The binder, an antibody Fv, covers an arginine-rich surface of helices and connecting loops on a type II toxin-antitoxin system RelE/ParE family toxin from Paludibaculum. All structures here are modeled, and their effects on binding are computed estimates that no experiment has checked.

Target sequence: MDFHFADRALERLYTHNEGASKYPAEVVRLFLRRVRHIESAQDIRDLRTPRSLHFEKLSGKLAGLCSLRLNDQCRLIFSEEETKAGKGIAIREISKHYGD

Starting antibody: VH: DVQLQESGPSLVKPSQTLSLTCSVTGDSITSDGWSWIRKFPGNRLEYMGYVFTDGSAYYNPSLKSRISITRDTSKNQYYLDLNSVTTEDTATYYCANGDFDYWGQGTLVTVSA VL: DIVLTQSPATLSVTPGNSVSLSCRASQSVDEFVHWYQQKSHESPRLLIKYTNERESGIPSRFRGRGRGTRFRLSINSVETEDFGMYFCQQIVSSPYTFGGGTKLEIK

Co-folded model of the target and the binder:
Amino acid sequence: MDFHFADRALERLYTHNEGASKYPAEVVRLFLRRVRHIESAQDIRDLRTPRSLHFEKLSGKLAGLCSLRLNDQCRLIFSEEETKAGKGIAIREISKHYGD
Amino acid sequence: DVQLQESGPSLVKPSQTLSLTCSVTGDSITSDGWSWIRKFPGNRLEYMGYVFTDGSAYYNPSLKSRISITRDTSKNQYYLDLNSVTTEDTATYYCANGDFDYWGQGTLVTVSA
Amino acid sequence: DIVLTQSPATLSVTPGNSVSLSCRASQSVDEFVHWYQQKSHESPRLLIKYTNERESGIPSRFRGRGRGTRFRLSINSVETEDFGMYFCQQIVSSPYTFGGGTKLEIK
Repeated sequence: MDFHFADRALERLYTHNEGASKYPAEVVRLFLRRVRHIESAQDIRDLRTPRSLHFEKLSGKLAGLCSLRLNDQCRLIFSEEETKAGKGIAIREISKHYGD
Repeated sequence: DVQLQESGPSLVKPSQTLSLTCSVTGDSITSDGWSWIRKFPGNRLEYMGYVFTDGSAYYNPSLKSRISITRDTSKNQYYLDLNSVTTEDTATYYCANGDFDYWGQGTLVTVSA
Repeated sequence: DIVLTQSPATLSVTPGNSVSLSCRASQSVDEFVHWYQQKSHESPRLLIKYTNERESGIPSRFRGRGRGTRFRLSINSVETEDFGMYFCQQIVSSPYTFGGGTKLEIK
């Protein structure tokens, strides 16, 4: 799937490993795995199949946002977006609590 | 833990619908995704499809016109229906969870006149 | 569909020796490969997830490696309980296809 980062710090973490010391090493490893899964998957539904990912579509004021588990404490927040090339994924946040 | 058990007929005639049940214990079926997989004679495994936590389903395109996967949350069961079977549908049918770490025992279904 | 090709189809080994089983994908699946063991009259048993993460209770003699299109399962010092079928599966994109399997048998 096409994707981009809505946060330049996350982009630098993915592309250059910049700022990795801000997170536990496990969180960085799982963040990189989740981004690679998003990149390699054909459909957002491929992120919903594994129970261990704890995929959630957020509702209410957070409608349009989704979350995936990184570990017991952290989640990856992202959204689906329409682009000129079709649907894409915007990676937004590593959240300790994905509530607002 | 989670336990899965397949049930249904062991013999089905060609052109009929193959209907199987997977009974899940130790967890709610709304907290996971659930898959059907089959193993043909000769040890070839085929991924058939799954049902998501919200009850929507994915079907392997190779089966899409013949397959239906549904669930009943009150019975904690999910189901496979495979229409218009032929002898080529003879296989051992397995149910599994979304992480593939829990599988049923498998049930052999023979399609024969 | 992503095709997984396992080789060899059959591998004969004397207990105590080590083996390596191959799985090749028709396109990149990154690290998203699982490995299974299946003994006669049993359901598949998940051994290794995400290329190299052993499931709980799996002996350390089982090791996985690979990335992209080429994956291997190694079994160091094969024990008699290790004989059976081994399958790889890609879990990156549905349908989550399996390899054709490798039969590990006593030499």

Antibody residues carry H: for heavy or L: for light, numbered sequentially along each chain. Residues without a prefix are the target's.

What does S to P at position L:93 do, where the CDR-L3 serine rests against Q42? Predicted binding is weaker. Proline still touches Q42, but L:Y96 loses its hydrogen bonds to D46 and T49. The rigid ring may disturb how the whole loop sits.

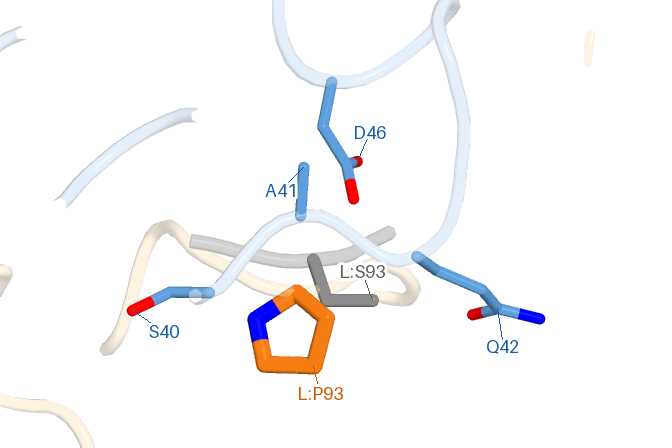
S to P at position L:93 near Q42 and D46, with the old side chain gray, the new one orange and target residues blue. Here and below, any dashes link polar atoms that lie close in one sampled model; the discussion ignores those that don't recur across predictions.

What follows from D to S at position H:32, Y to W at position L:50 and V to R at position L:92? The aspartate forms a salt bridge with R51, the tyrosine lies against R33, and the valine touches S40. The mutant ranks far lower than the start. It has no reliable modeled placement, so contacts cannot explain why, though removing an acid and adding an arginine plausibly suits this positive surface poorly.

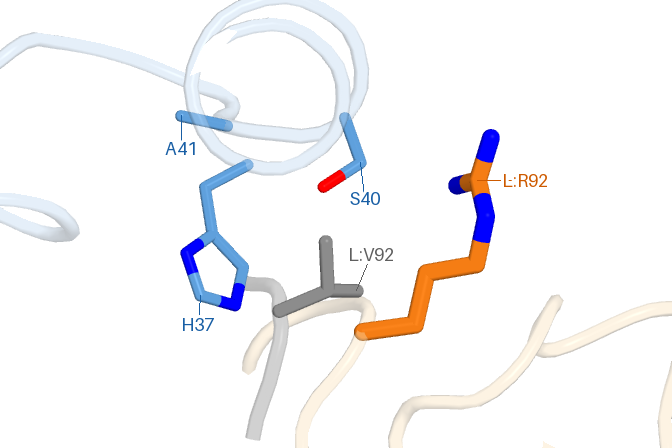
V to R at position L:92, with H37, S40 and A41.

How does L:D30, a CDR-L1 residue salt-bridged to R36, respond to D to L at position L:30? Predicted binding is greatly reduced. Leucine still contacts R36 but cannot offset its charge. An acid probably matters here because the antibody's own L:R67 also lies close to R36.

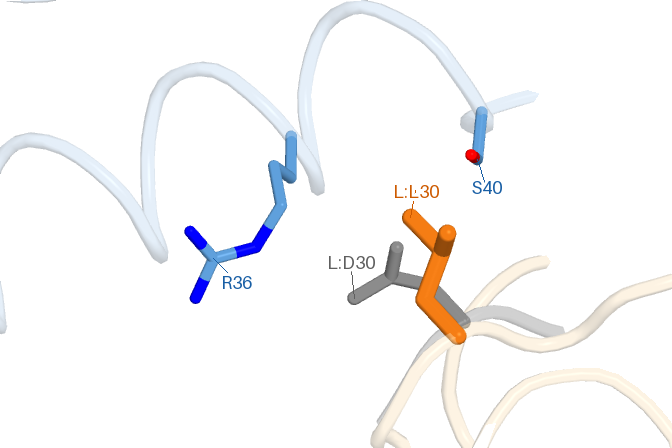
D to L at position L:30, beside R36 and S40.

What about Y to F at position L:50, where the CDR-L2 ring leans on R33? This mutant ranks lower. Phenylalanine keeps that contact, while the backbone of H:S31 loses a hydrogen bond to R51. The local contacts do not explain the cost.

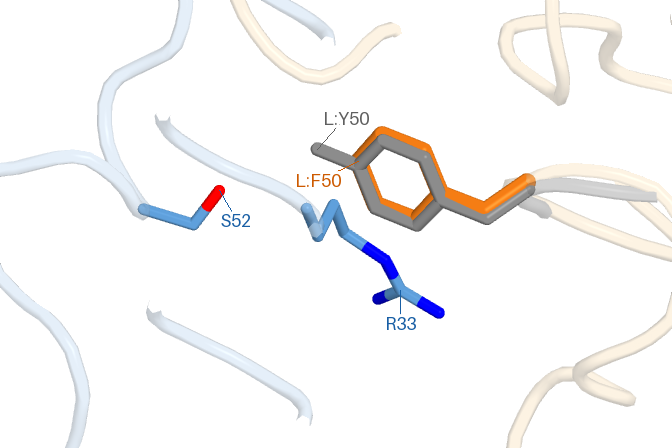
Y to F at position L:50, with R33 and S52.

What happens with G to S at position H:98, a CDR-H3 glycine that only grazes T49, P50 and R51? Predicted binding is stronger, and the mutant becomes the current lead. Serine nestles against T49 and hydrogen-bonds to the backbone of T49 and R51, while H:F52 also reaches T49. A small polar side chain seems to fill space that glycine leaves open.

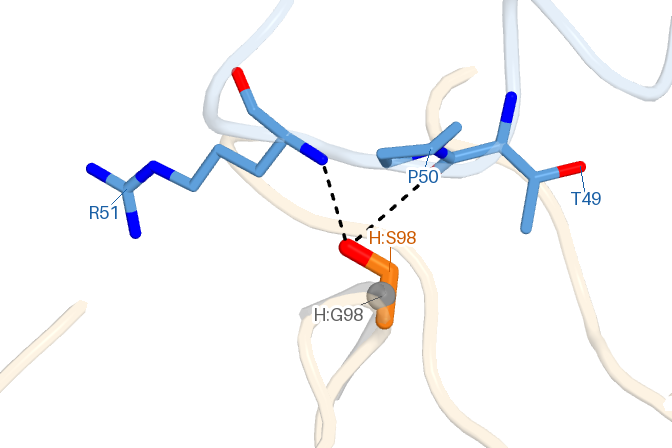
G to S at position H:98, alongside T49, P50 and R51.

With H:S98 in place, how do D to R at position H:54 and F to L at position L:32 fare? The aspartate pairs with R48, and the phenylalanine spans R33, R36 and H37. Predicted binding is much weaker. The new arginine finds no lasting partner, and leucine retains R33 and H37 but lets go of R36. Repulsion from R48 is a likely cause, although the two effects are not separated.

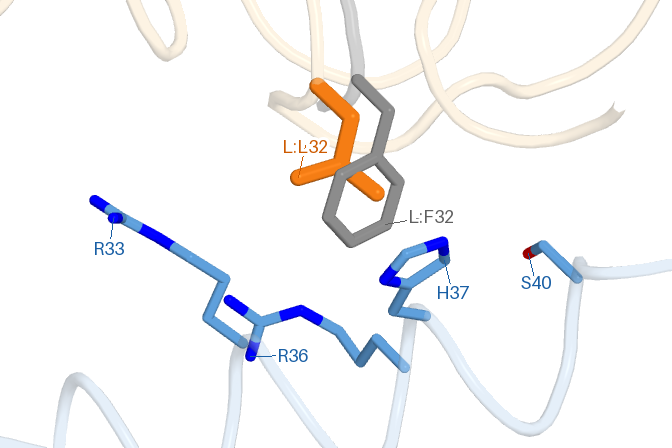
F to L at position L:32, among R33, R36, H37 and S40.

What comes of Y to S at position H:50 with D to N at position H:99? The CDR-H2 tyrosine hydrogen-bonds to T49, while the CDR-H3 aspartate touches P50 and bonds to the backbone and side chain of S52. The pair ranks far lower. Serine makes no stable contact, and asparagine merely brushes P50 through S52. Serine is probably too short, and a neutral amide accepts hydrogen bonds less strongly than a carboxylate.

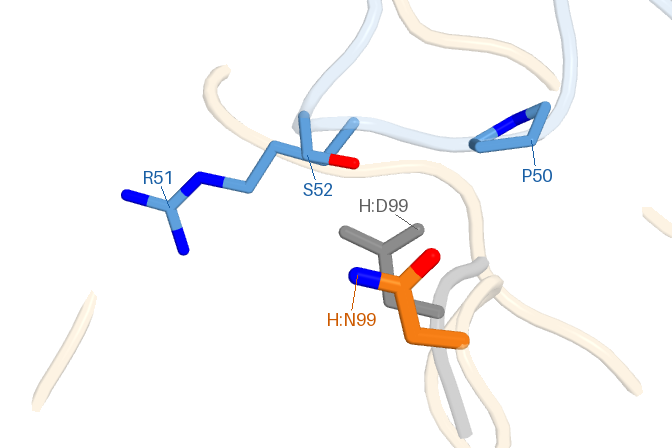
D to N at position H:99, near P50, R51 and S52.

What if F to L at position L:32 comes with Y to F at position L:96? The first ring covers R33, R36 and H37, and the second hydrogen-bonds to D46 and T49. Predicted binding is essentially unchanged, and the current lead stays. Leucine again gives up R36, L:F96 hardly reaches D46, and H:D54 loses its salt bridge. New bonds from the CDR-L3 backbone to H37 and Q42 may compensate. This points toward H:R54 as the larger problem in the earlier pairing.

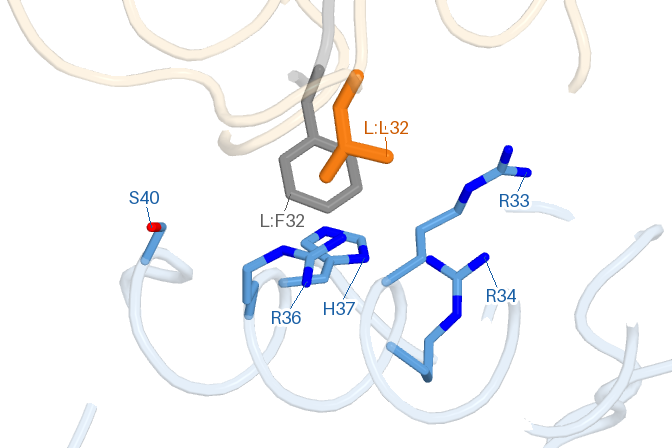
F to L at position L:32, with R33, R34, R36 and H37.

How do D to E at position H:32, S to G at position L:94 and Y to M at position L:96 act together? The aspartate pairs with R51, the serine and tyrosine both bond to D46, and the tyrosine also bonds to T49. Predicted binding is sharply reduced. Glutamate preserves the salt bridge, but glycine keeps only a backbone bond to D46, and methionine simply touches T49. Stripping both hydroxyls from D46 may be costly, as may a looser loop or the longer acid.

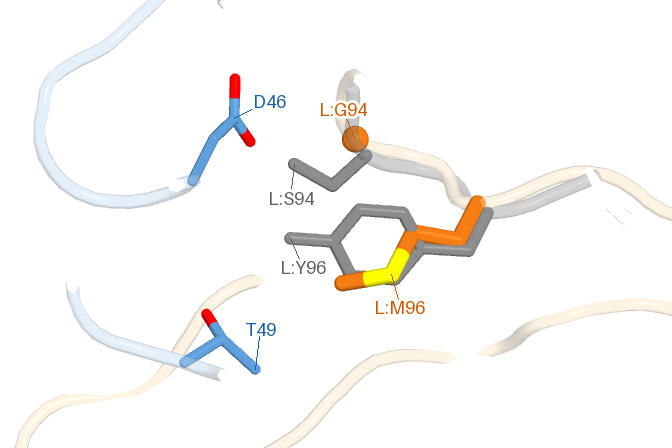
Y to M at position L:96 and S to G at position L:94, with D46 and T49.

What is the effect of F to Y at position H:52 plus D to S at position H:99? The phenylalanine lies across R45, R48 and T49, and the aspartate holds P50 and S52. The mutant ranks lower. Tyrosine gains a bond to the R48 backbone but leaves R45, while serine only skims R51. Losing the bonds to S52 plausibly outweighs any gain.

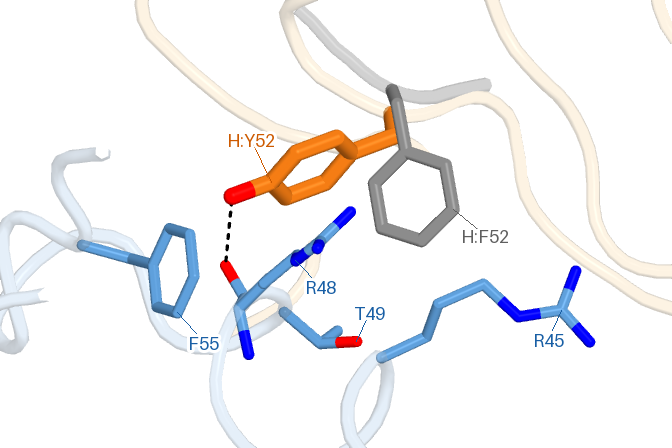
F to Y at position H:52, near R45, R48 and T49.

Where do S to N at position H:98 and Y to H at position L:50 leave the design? The serine bonds to the backbone of T49 and R51, and the tyrosine rests on R33. Predicted binding is about the same, so neither mutation is kept. Asparagine touches T49 without those bonds, histidine scarcely meets R33, and H:Y50 and H:F52 lose contact with T49. The contacts do not show why these losses are tolerated.

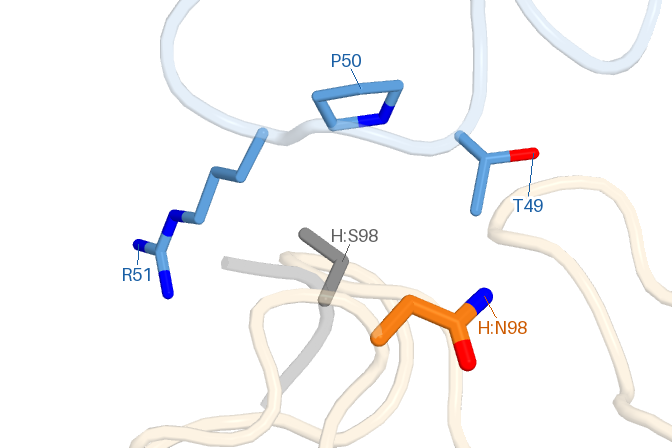
S to N at position H:98, with T49, P50 and R51.

What results from F to D at position H:52 and V to I at position L:92? The ring contacts R45, R48 and T49, and the valine sits against S40. Predicted binding is improved, and both mutations enter the current lead. Aspartate forms a salt bridge with R48 and a hydrogen bond with T49, while isoleucine stays on S40. H:G33 gains a backbone-to-backbone bond with T49 as H:Y50 and H:S98 lose their bonds to that residue. Charge pairing is an appealing explanation, but the larger isoleucine may contribute.

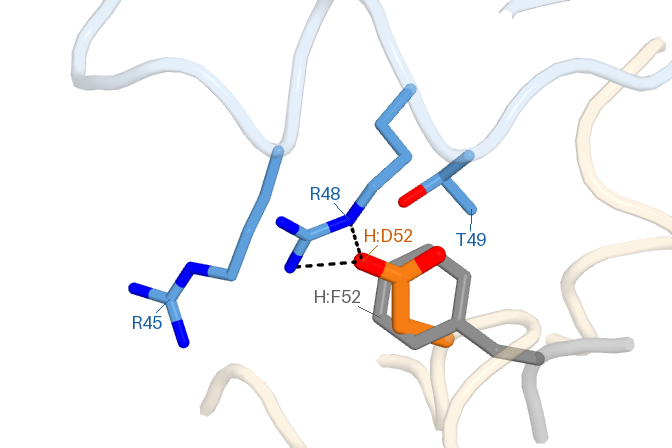
F to D at position H:52, beside R45, R48 and T49.

How does this lead respond to T to N at position H:53, S to G at position H:98 and N to S at position L:52? The threonine grazes R48 and T49, the serine now just rests on T49, and the asparagine has no persistent contact. The mutant ranks higher and becomes the current lead. H:N53 lies against R48 and bonds to its backbone, glycine lightly touches T49 and P50, and L:S52 remains unengaged. H:Y50 gains bonds to D46, although H:D54 loses its salt bridge and H:D52 its bond to T49. The new bonds may explain the gain, and H:S98 may be dispensable once its own are gone, but no mutation is tested alone.

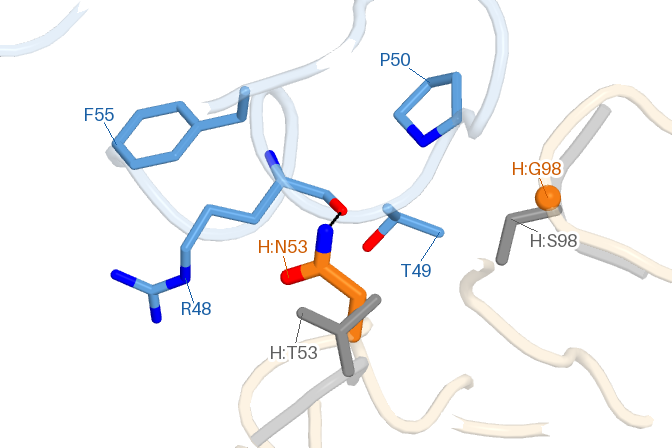
T to N at position H:53 and S to G at position H:98, with R48, T49 and P50.

What do D to A at position H:52, D to N at position H:99 and I to R at position L:91 bring? H:D52 pairs with R48, H:D99 bonds to R51 and S52, and the isoleucine just reaches H37. Predicted binding is far weaker. Alanine loses touch with the target, asparagine keeps a bond to the S52 side chain but none to the backbone, and arginine only brushes H37 and P50. Each mutation makes the antibody more positive, which likely works against it here.

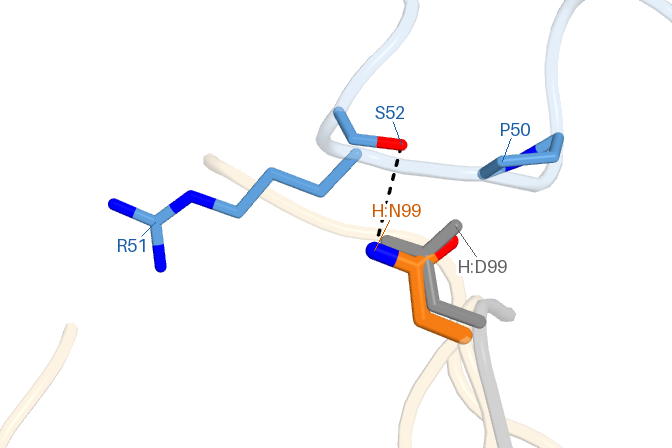
D to N at position H:99, beside P50, R51 and S52.

What about D to E at position H:32 with D to I at position H:99? Both aspartates bond to the R51 backbone, and H:D99 also holds P50 and S52. This mutant ranks far lower. Its modeled complex is too uncertain to read contacts from. An isoleucine side chain cannot hydrogen-bond, which suggests one cause, but the glutamate may share the cost.

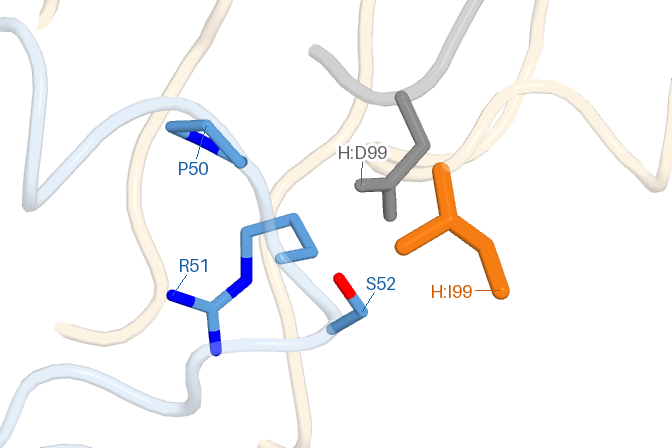
D to I at position H:99, with P50, R51 and S52.

How does CDR-L3 take S to P at position L:93 and Y to I at position L:96? In the current lead, the serine bonds to the S40 backbone and the tyrosine to D46. Predicted binding is greatly reduced. Proline touches Q42, isoleucine has no stable contact, and H:D32 and H:G33 lose their bonds to the target backbone. A stiffened loop with fewer polar partners may shift the wider interface.

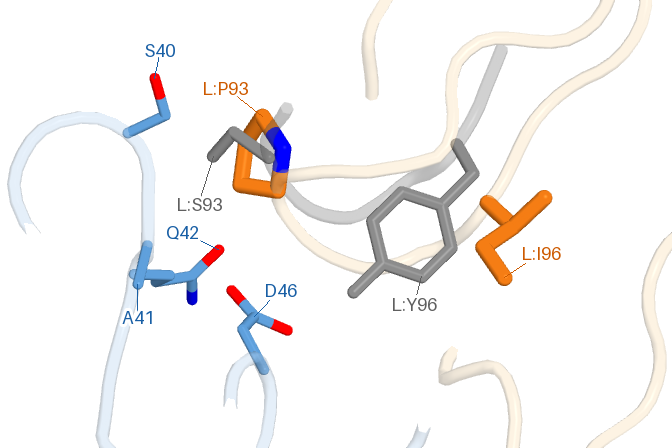
S to P at position L:93 and Y to I at position L:96, near S40, Q42 and D46.

What does Y to H at position H:50 do, where tyrosine lies against R45 and T49 and bonds to the side chain and backbone of D46? Predicted binding is much weaker. Histidine touches and bonds to T49 but leaves R45 and D46, and H:S56 and H:Y58 also lose R45. The shorter ring apparently cannot match the reach of tyrosine.

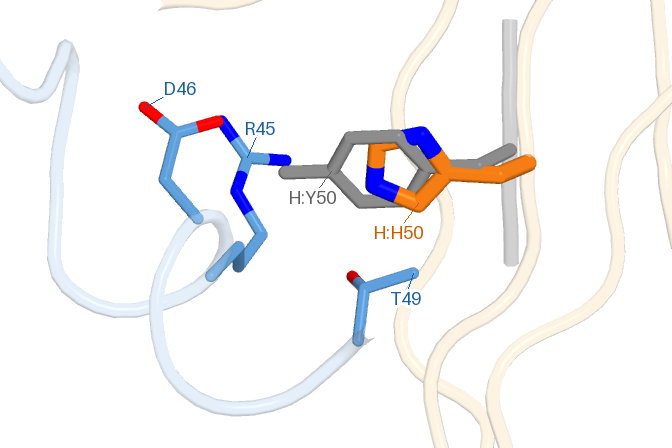
Y to H at position H:50, with R45, D46 and T49.

The best design overall ranks far higher than the start and has a confidently predicted interface. It carries H:D52, H:N53, L:S52 and L:I92, with H:98 back to glycine.

Its sequence: VH: DVQLQESGPSLVKPSQTLSLTCSVTGDSITSDGWSWIRKFPGNRLEYMGYVDNDGSAYYNPSLKSRISITRDTSKNQYYLDLNSVTTEDTATYYCANGDFDYWGQGTLVTVSA VL: DIVLTQSPATLSVTPGNSVSLSCRASQSVDEFVHWYQQKSHESPRLLIKYTSERESGIPSRFRGRGRGTRFRLSINSVETEDFGMYFCQQIISSPYTFGGGTKLEIK

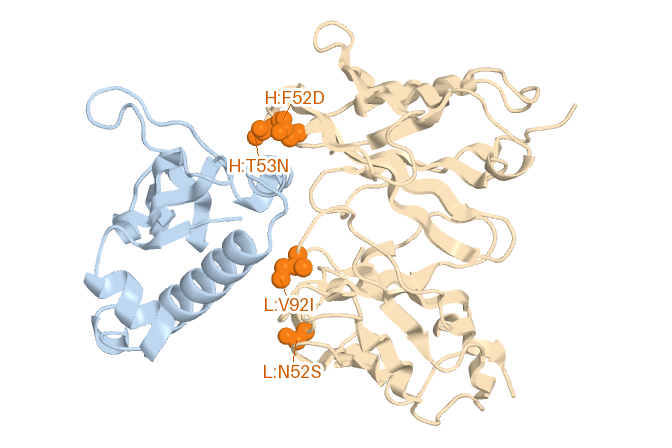
The whole final complex, with the target pale blue, the binder pale orange and side chains that differ from the start as orange spheres.

The predictions favor a binder that meets this target's arginines with acids: H:D27 and H:D32 by R51, H:D52 by R48, L:E31 and L:E53 by R33, and L:D30 near R36, although that salt bridge is absent from the final model. They also favor short polar side chains that bond to the target backbone, with H:N53 at R48 and H:D99 at R51 and S52. Every mutant replacing H:D99 ranks lower, though always alongside other mutations.

Around D46, the preferred groups are the hydroxyls of H:Y50, L:S94 and L:Y96, with phenylalanine tolerated at L:96 in one pairing. L:F32, L:Y50 and L:I92 supply aromatic or aliphatic packing along R33, H37 and S40. The predictions argue against added positive charge, proline at L:93, a shorter side chain at H:50, and combinations that remove the ring at L:96.